Student: The target is a Nudix hydrolase domain-containing protein from Bacillota bacterium: MQYPKHIVYVTGIIENEQGEILMIKSSYRPGWEPPGGIVELGEDAITAVVREVKEETGYDVKITGILSVVQNTGSPGSEAKFGLVFKGEPTGGQAQTSAESLAVAWLPPDQALELIQAEGMKVRVLDALAFAGKVNFKAYISKPSFQVVRELR

The starting nanobody, numbered sequentially along its chain: EVQLVESGGGLVQAGGFLRLSCELRGSTFRPGTSAWFRQAPGKEREFVAGMTSSGISFEFVKGRFTISRDNAKSTVYLQMSSLKPEDTAIYFCARRTKSRVSLDEDSFQYWGRGTQVTVSS

Predicted starting complex, target first:
């Protein structure tokens, strides 16, 4: 019997000394979003988020905590996903774009939210803004429309 | 000088409601995040609700407490409904001017003196 599989995503909420967060303009979907990507076989989730931030933004980062877990439960014909949202801070490097990122910027979080169009990415940044020492869990569906169906704080 | 003045606390029966107000007084209004914290006897102060300068709200008492504001009056409100004895606490208004990740109480620059809310069974 084959076990069910879920895609594991990681997202980095990287905050500089000014309180701005690291954002990319996506080449795949409208709007801006925090950097991140899929955890590959053979790497842990922290390694993955550090790698994805480097690839998409050019910055070296260290991870200082976990902010939330976000689950897209999927739908018929759509893959189920777990997202881990990490907090981190820059340790070096400099802005570089990539095939996945058309622009890289540091933005105040409330301004960053105005530029995000993907609802799942908004949830991730909103949870970071609202983090108060306890990891938040959210489950959502994205079809037929975005809907949060469970939250635990 | 900047001063935050809470009002609207009091004694209420379980299931009731209250509306707390936090008026910003002083010479300068500045954009920022406003928040409500509470501290029950013997417990650490905890975040209750907040609103950024752009109007994004965070409400930790799900379905029962709602934050709002009136910029013309420089006032932030906490609408409390379906109150329970466990909501008994001193409620503090707080404010910070910088937009930041997380709601650590140490990031808030200005604090009111607090208003007591007591919910009887």
């Amino acid at each position: 019997m084959q076990y069910p599989k879920h895609i594991v995503y990681v997202t980095g909420i990287i905050e500089n000394e000014q309180g701005e967060i690291l954002m990319i303009k996506s080449s795949y979907r409208p709007g801006w979003e925090p950097p991140g990507g899929i955890v590959e076989l053979g790497e842990d989730a922290i390694t993955a988020v550090v790698r994805e931030v480097k690839e998409e933004t050019g910055y070296d980062v260290k991870i200082t905590g976990i902010l939330s877990v976000v689950q897209n439960t999927g739908s018929p014909g759509s893959e189920a996903k777990f997202g881990l949202v990490f907090k981190g801070e820059p340790t070096g490097g400099q802005a570089q774009t990539s095939a996945e990122s058309l622009a890289v910027a540091w933005l105040p979080p409330d301004q960053a939210l105005e530029l995000i169009q993907a609802e799942g990415m908004k949830v991730r940044v909103l949870d970071a803004l609202a983090f108060a020492g306890k990891v938040n869990f959210k489950a959502y569906i994205s079809k037929p429309s975005f809907q949060v169906v469970r939250e635990l704080r | 000088e900047v001063q935050l003045v809470e009002s609207g606390g009091g004694l209420v029966q379980a299931g009731g409601f209250l509306r707390l107000s936090c008026e910003l007084r002083g010479s300068t209004f500045r954009p920022g995040t406003s928040a409500w914290f509470r501290q029950a006897p013997g417990k650490e102060r905890e975040f209750v609700a907040g609103m950024t300068s752009s109007g994004i709200s965070f409400e930790f008492v799900k379905g029962r407490f709602t934050i709002s504001r009136d910029n013309a009056k420089s006032t932030v409100y906490l609408q409390m409904s379906s109150l329970k004895p466990e909501d008994t606490a001193i409620y503090f208004c707080a404010r910070r001017t910088k937009s930041r990740v997380s709601l650590d109480e140490d990031s808030f620059q200005y604090w009111g003196r607090g208003t007591q809310v007591t919910v009887s069974s």

Tutor: All structures and binding changes here are computational predictions, not observations.

Student: Evaluate p.Phe58Gly/p.Arg100Leu. Phe58 in CDR2 rests on target Leu126, Leu129 and Ala130, while Arg100 in CDR3 forms a salt bridge with target Glu15.

Tutor: It probably underperforms the starting design, and no reliable binding pose emerges. Losing either the hydrophobic ring or the charge pair could be responsible.

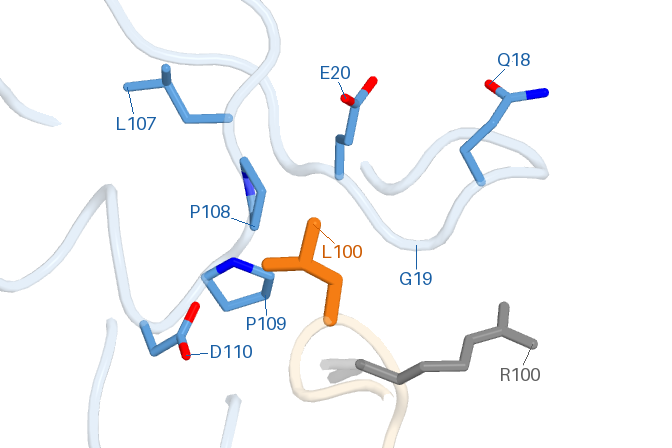
Here p.Arg100Leu is overlaid on the earlier pose near target Gln18, Gly19 and Asp110, with the old side chain gray, the new orange and the target blue. In every panel, a dashed line is a polar contact in that particular model; the description keeps to bonds found in a majority of the models.

Student: Is p.Ser99Tyr predicted to be an improvement? This CDR3 serine hydrogen-bonds to target Asp110.

Tutor: No, a step backward, with no convincing pose. The ring may be too bulky here.

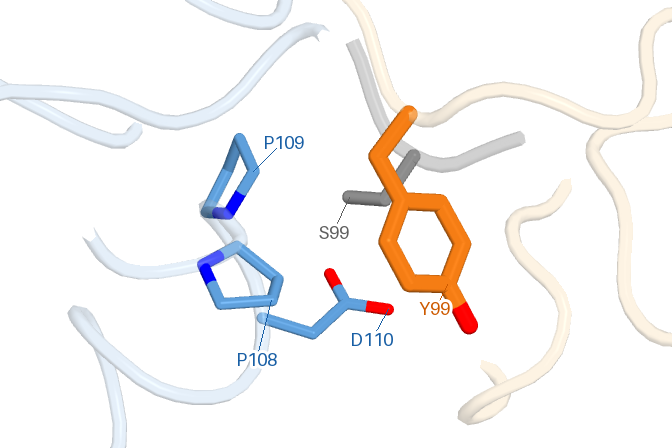
The p.Ser99Tyr mutation beside target Pro108, Pro109 and Asp110.

Student: Does p.Val101Leu help binding? Val101 in CDR3 contacts target Glu15, Lys87 and Ala128, and its backbone hydrogen-bonds to Glu15.

Tutor: No, predicted binding stays about the same. Leucine keeps the hydrogen bond and reaches target Ile13, Ile21 and Pro109 but leaves Lys87, perhaps an even trade.

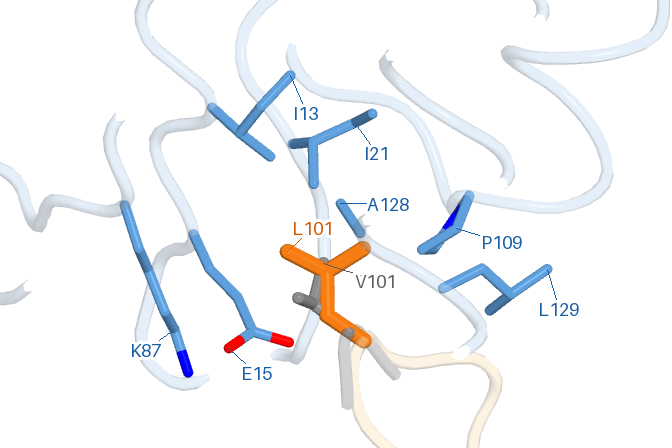
The p.Val101Leu mutation among target Ile13, Glu15, Ile21 and Pro109.

Student: Evaluate p.Val101Trp, replacing that same valine against target Glu15, Lys87 and Ala128.

Tutor: It probably underperforms the running best, still the starting design. Its placement is uncertain, and the site likely cannot hold such a large side chain.

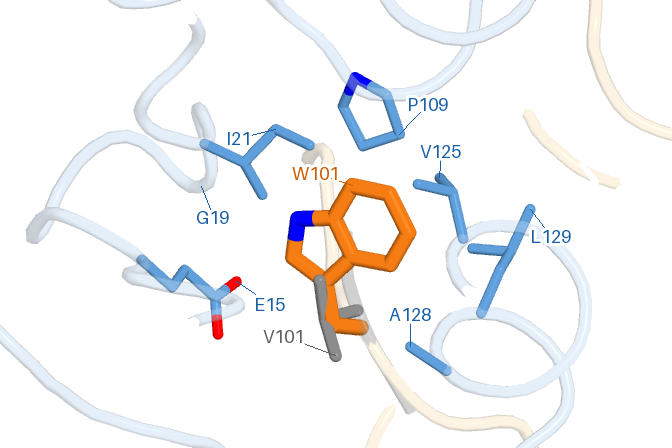
The p.Val101Trp mutation near target Glu15, Ile21 and Ala128.

Student: Is p.Val101Ile, at the same site, predicted to be an improvement?

Tutor: Yes, and it becomes the running best. Isoleucine keeps valine's contacts and adds target Ile13 and Pro109. It probably fills more space while retaining the branch near the backbone that leucine lacks.

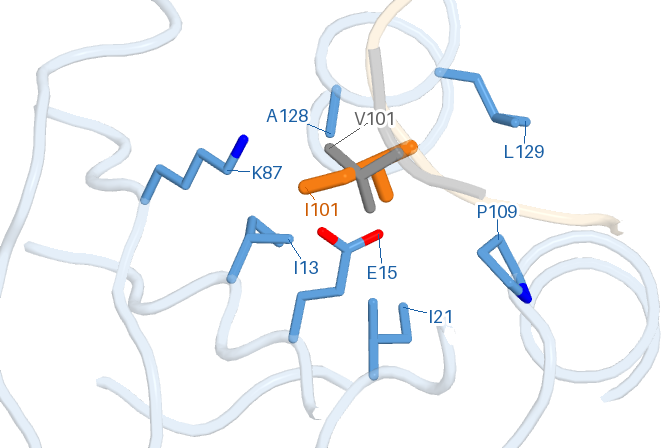
The p.Val101Ile mutation among target Ile13, Glu15, Lys87 and Pro109.

Student: Does p.Ile101Gly/p.Leu103Phe help? Ile101 makes those contacts, while Leu103 in CDR3 touches target Ala130 and Ala132 and pairs its backbone with Phe131.

Tutor: No, predicted binding is far worse, without a dependable pose. Stripping away the isoleucine side chain is a plausible cause, though this variant cannot separate the mutations.

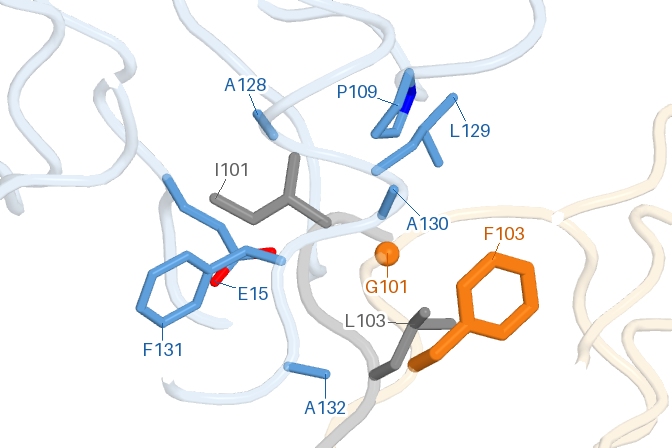
The p.Ile101Gly/p.Leu103Phe variant overlaid on the earlier pose near target Glu15, Ala128 and Phe131.

Student: Evaluate p.Ser102Gly/p.Asp104Glu in CDR3. Ser102 shares a backbone hydrogen bond with target Ala128, and Asp104 only grazes target Phe131.

Tutor: It probably outperforms the running best, so both mutations carry forward. Gly102 bonds to the backbones of target Ala128 and Leu129, and Glu104 lies against target Phe131, Ala132 and Gly133. Glycine's flexibility, glutamate's reach or both may seat the loop better.

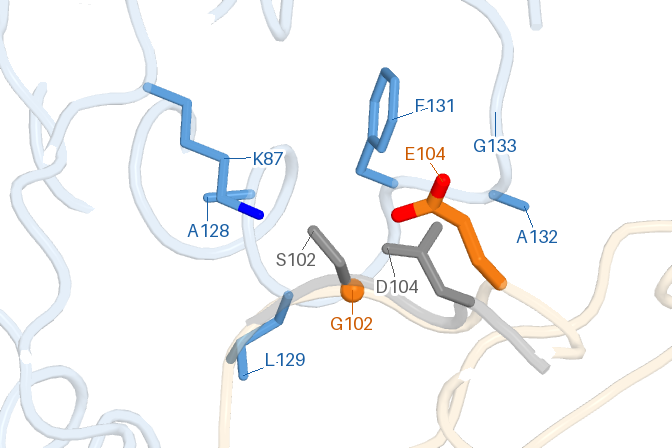
The p.Ser102Gly/p.Asp104Glu mutations along target Ala128, Leu129 and Phe131.

Student: Is p.Leu103Trp predicted to be an improvement? Leu103 now sits against target Leu129 and Ala130, still backbone-paired with Phe131.

Tutor: No, a large step backward. Tryptophan keeps that pairing and hydrogen-bonds to the target's Leu129 backbone, but binder Arg100 loses target Glu15, and binder Phe58 loses target Leu126. Its bulk may displace its neighbors.

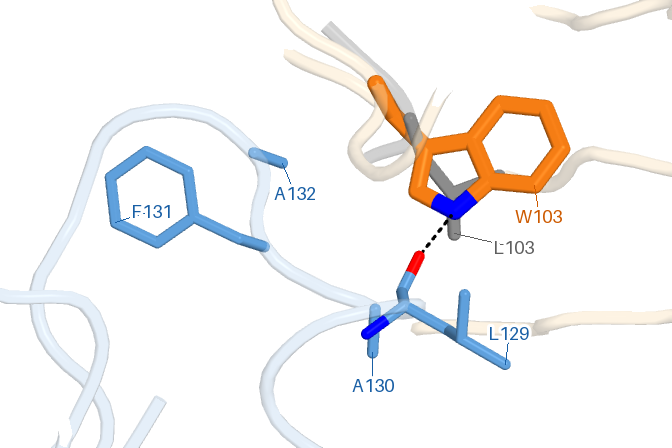
The p.Leu103Trp mutation beside target Leu129, Ala130 and Ala132.

Student: Does p.Ser53Glu/p.Ile56Leu in CDR2 help? Ser53 hydrogen-bonds to target Asp110, and Ile56 leans on target Leu113.

Tutor: Yes, predicted binding goes up, making this the running best. Glu53 has no lasting target contact, and Leu56 only brushes target Asp110, Leu113 and Leu129. Binder Ile101 gains target Leu129, but other contacts vanish, so the gain has no clear explanation.

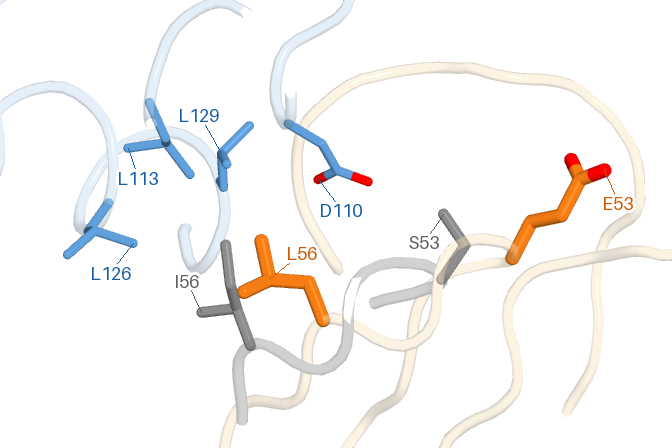
The p.Ser53Glu/p.Ile56Leu mutations with target Asp110, Leu113 and Leu129.

Student: Evaluate p.Leu56Met/p.Gly102Gln. Leu56 makes those light contacts, and Gly102 bonds to the target's Leu129 backbone.

Tutor: It probably underperforms the running best by a wide margin, with no trustworthy pose. Glutamine may crowd the close backbone approach, although methionine could also contribute.

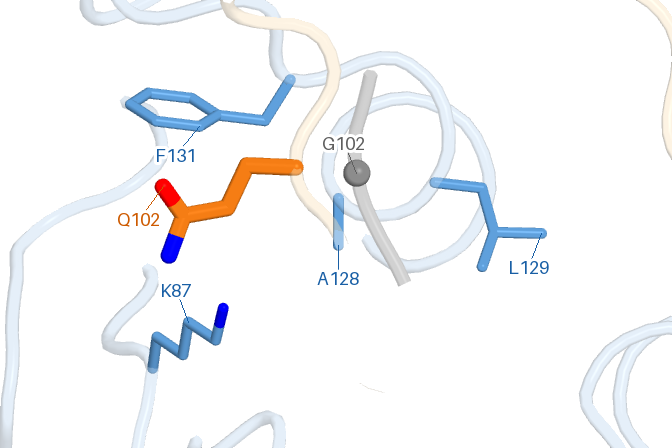
The p.Gly102Gln mutation overlaid on the earlier pose near target Lys87, Ala128 and Leu129.

Student: Is p.Thr52Arg/p.Glu104Asp predicted to be an improvement? Thr52 in CDR2 skims target Asp110, and Glu104 contacts target Phe131 and Ala132.

Tutor: No, roughly equal, so neither is kept. Arg52 forms a salt bridge with target Asp110, and Asp104 pairs with the target's Phe131 backbone. The mutations may offset each other, or both may matter little.

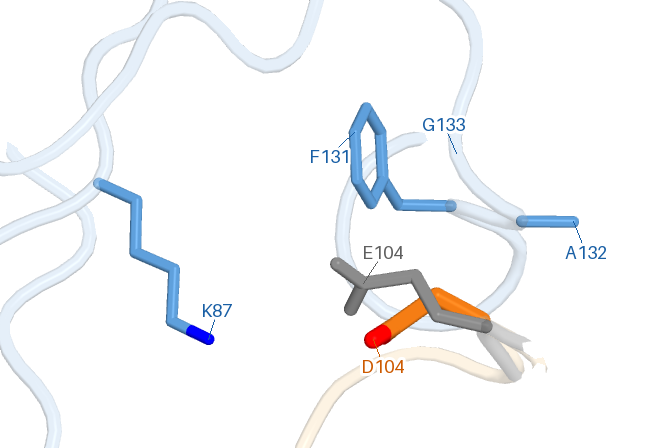
The p.Glu104Asp mutation near target Lys87, Phe131 and Ala132.

Student: Does p.Leu103Phe help on its own? Leu103 touches target Ala130 and keeps its backbone bond to Phe131.

Tutor: Yes, predicted binding goes up, and this becomes the running best. Phenylalanine retains both contacts, while binder Glu104 gains a salt bridge with target Lys87. The ring may settle the loop without tryptophan's bulk. This also points to Gly101 as the likelier problem in the earlier pair, though the background has changed.

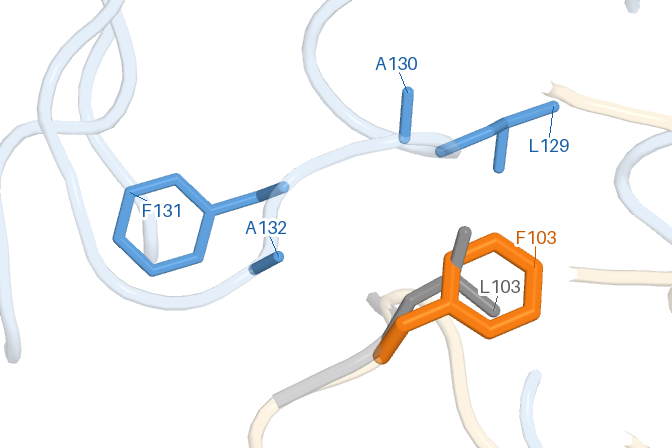
The p.Leu103Phe mutation beside target Ala130 and Phe131.

Student: Evaluate p.Phe58Val. Phe58 covers target Leu126, Leu129 and Ala130.

Tutor: It probably underperforms the running best. Valine reaches only Ala130, suggesting that this hydrophobic patch needs a larger side chain.

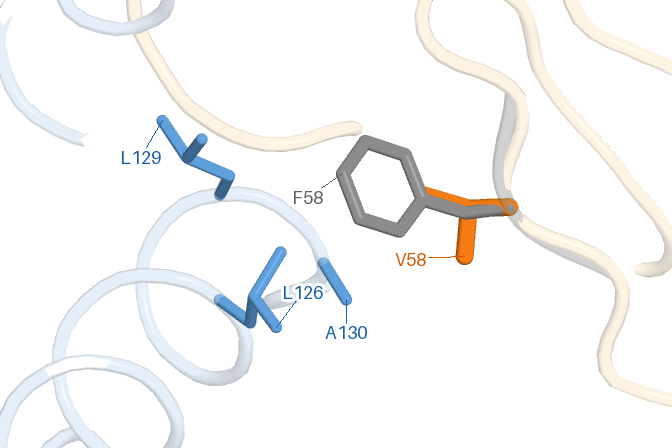
The p.Phe58Val mutation facing target Leu126, Leu129 and Ala130.

Student: Is p.Ser99Thr predicted to be an improvement? Ser99 now only grazes target Glu15, Glu17, Gln18 and Gly19.

Tutor: No, roughly equal. Threonine stays just as peripheral, so an extra methyl group seems to fit without contributing.

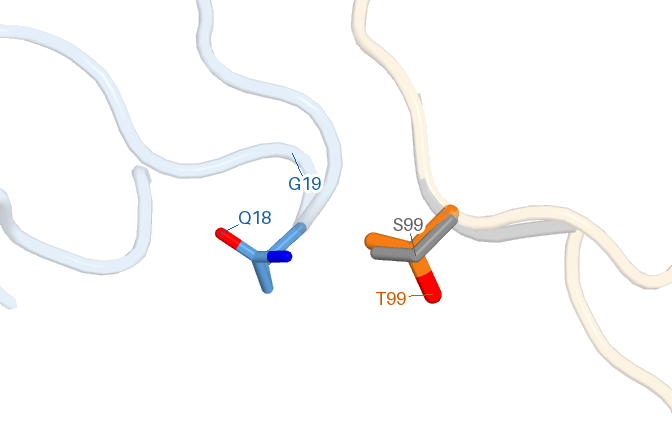
The p.Ser99Thr mutation near target Gln18 and Gly19.

Student: Does p.Ser54Ala help? Ser54 in CDR2 rests against target Asp110.

Tutor: No, predicted binding stays about the same. Alanine keeps the contact, so the hydroxyl seems dispensable. Binder Glu104 loses its salt bridge with target Lys87 at no evident cost.

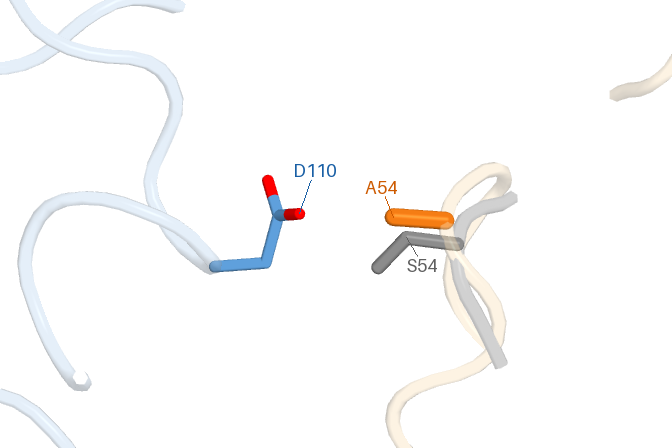
The p.Ser54Ala mutation beside target Asp110.

Student: Evaluate p.Ser54Arg, replacing the same serine next to target Asp110.

Tutor: It probably matches the running best. Arginine adds a salt bridge with Asp110 and touches target Pro108. Shedding water and immobilizing a long side chain may cancel the benefit.

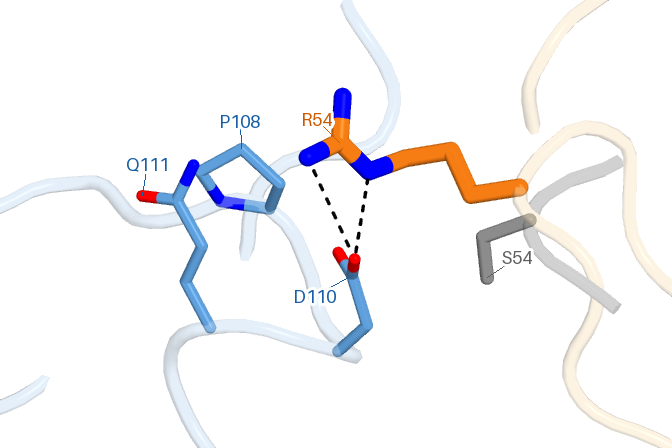
The p.Ser54Arg mutation near target Pro108, Asp110 and Gln111.

Student: Is p.Ser54Gly/p.Phe103Tyr predicted to be an improvement? Ser54 touches target Asp110, while Phe103 contacts target Ala130 and the Phe131 backbone.

Tutor: No, a step backward. Gly54 scarcely reaches Asp110, Tyr103 keeps phenylalanine's contacts, and binder Glu104 loses its salt bridge. A looser CDR2 or a poorly placed hydroxyl could be the cause.

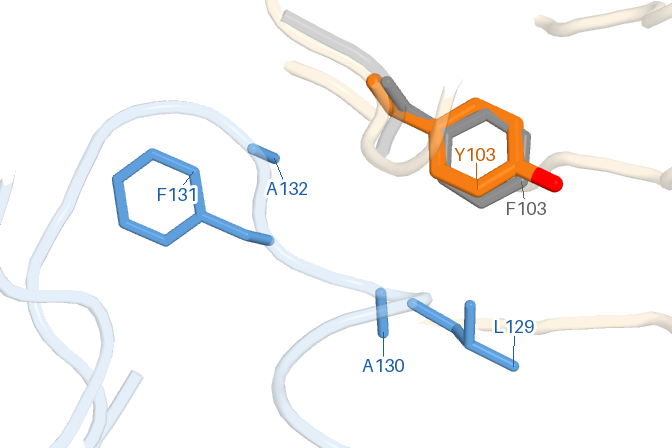
The p.Phe103Tyr mutation beside target Ala130 and Phe131.

Student: Does p.Glu104Asp help on its own? Glu104 forms the salt bridge with target Lys87 and lies against target Phe131.

Tutor: No, it is predicted to bind worse. Aspartate keeps Phe131 and hydrogen-bonds to the target's Gly133 backbone, but seems too short for Lys87. That is probably only part of the reason, since p.Ser54Ala loses the same bridge without penalty.

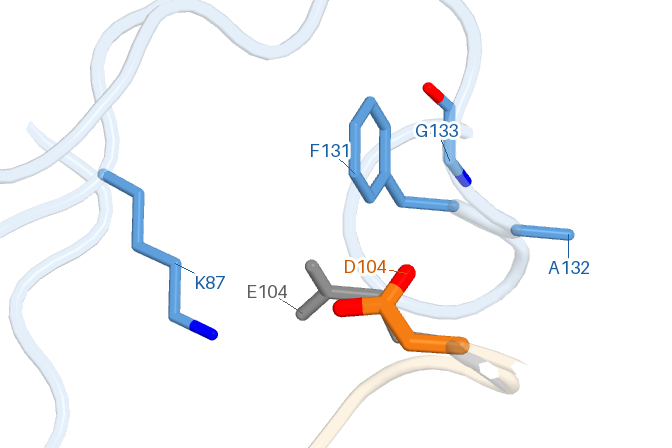
The p.Glu104Asp mutation with target Lys87, Phe131 and Gly133.

Student: Which design is best overall?

Tutor: The one carrying p.Ser53Glu/p.Ile56Leu/p.Val101Ile/p.Ser102Gly/p.Leu103Phe/p.Asp104Glu. It is predicted to bind far better than the starting design, with a confidently modelled interface.

Its sequence is: EVQLVESGGGLVQAGGFLRLSCELRGSTFRPGTSAWFRQAPGKEREFVAGMTESGLSFEFVKGRFTISRDNAKSTVYLQMSSLKPEDTAIYFCARRTKSRIGFEEDSFQYWGRGTQVTVSS

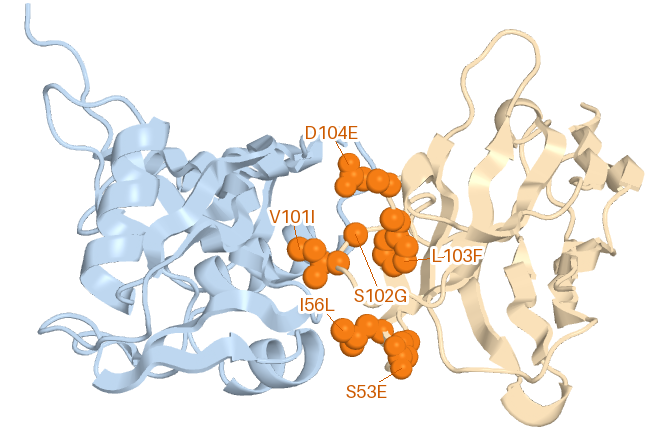
The final complex, with the target pale blue, the binder pale orange and the changed side chains as orange spheres.

Student: What does this target want from a binder?

Tutor: The predictions favor a CDR3 that makes backbone hydrogen bonds to target Glu15, Leu129 and Phe131. On the binder, that goes with a medium-sized, branched isoleucine at 101 and phenylalanine at 103 against target Ala130. Glycine at 102 succeeds alongside glutamate at 104, which can reach target Lys87.

They also favor a large hydrophobic side chain at binder position 58, covering target Leu126, Leu129 and Ala130. The framework's Phe47 and Phe60 contact target Ala132, though neither is varied. Glu53 and Leu56 help as a pair, for unclear reasons, while position 54 accepts serine, alanine or arginine.

The predictions argue against tyrosine at binder position 99, tryptophan at 101 or 103, and shortening 58 or, in the final setting, 104. Glycine at 101 and glutamine at 102 are suspect, but appear only in paired mutations. New salt bridges to target Asp110 bring no predicted gain, so fit along the target's stretch from Leu126 to Ala132 seems to matter more than added charge pairs.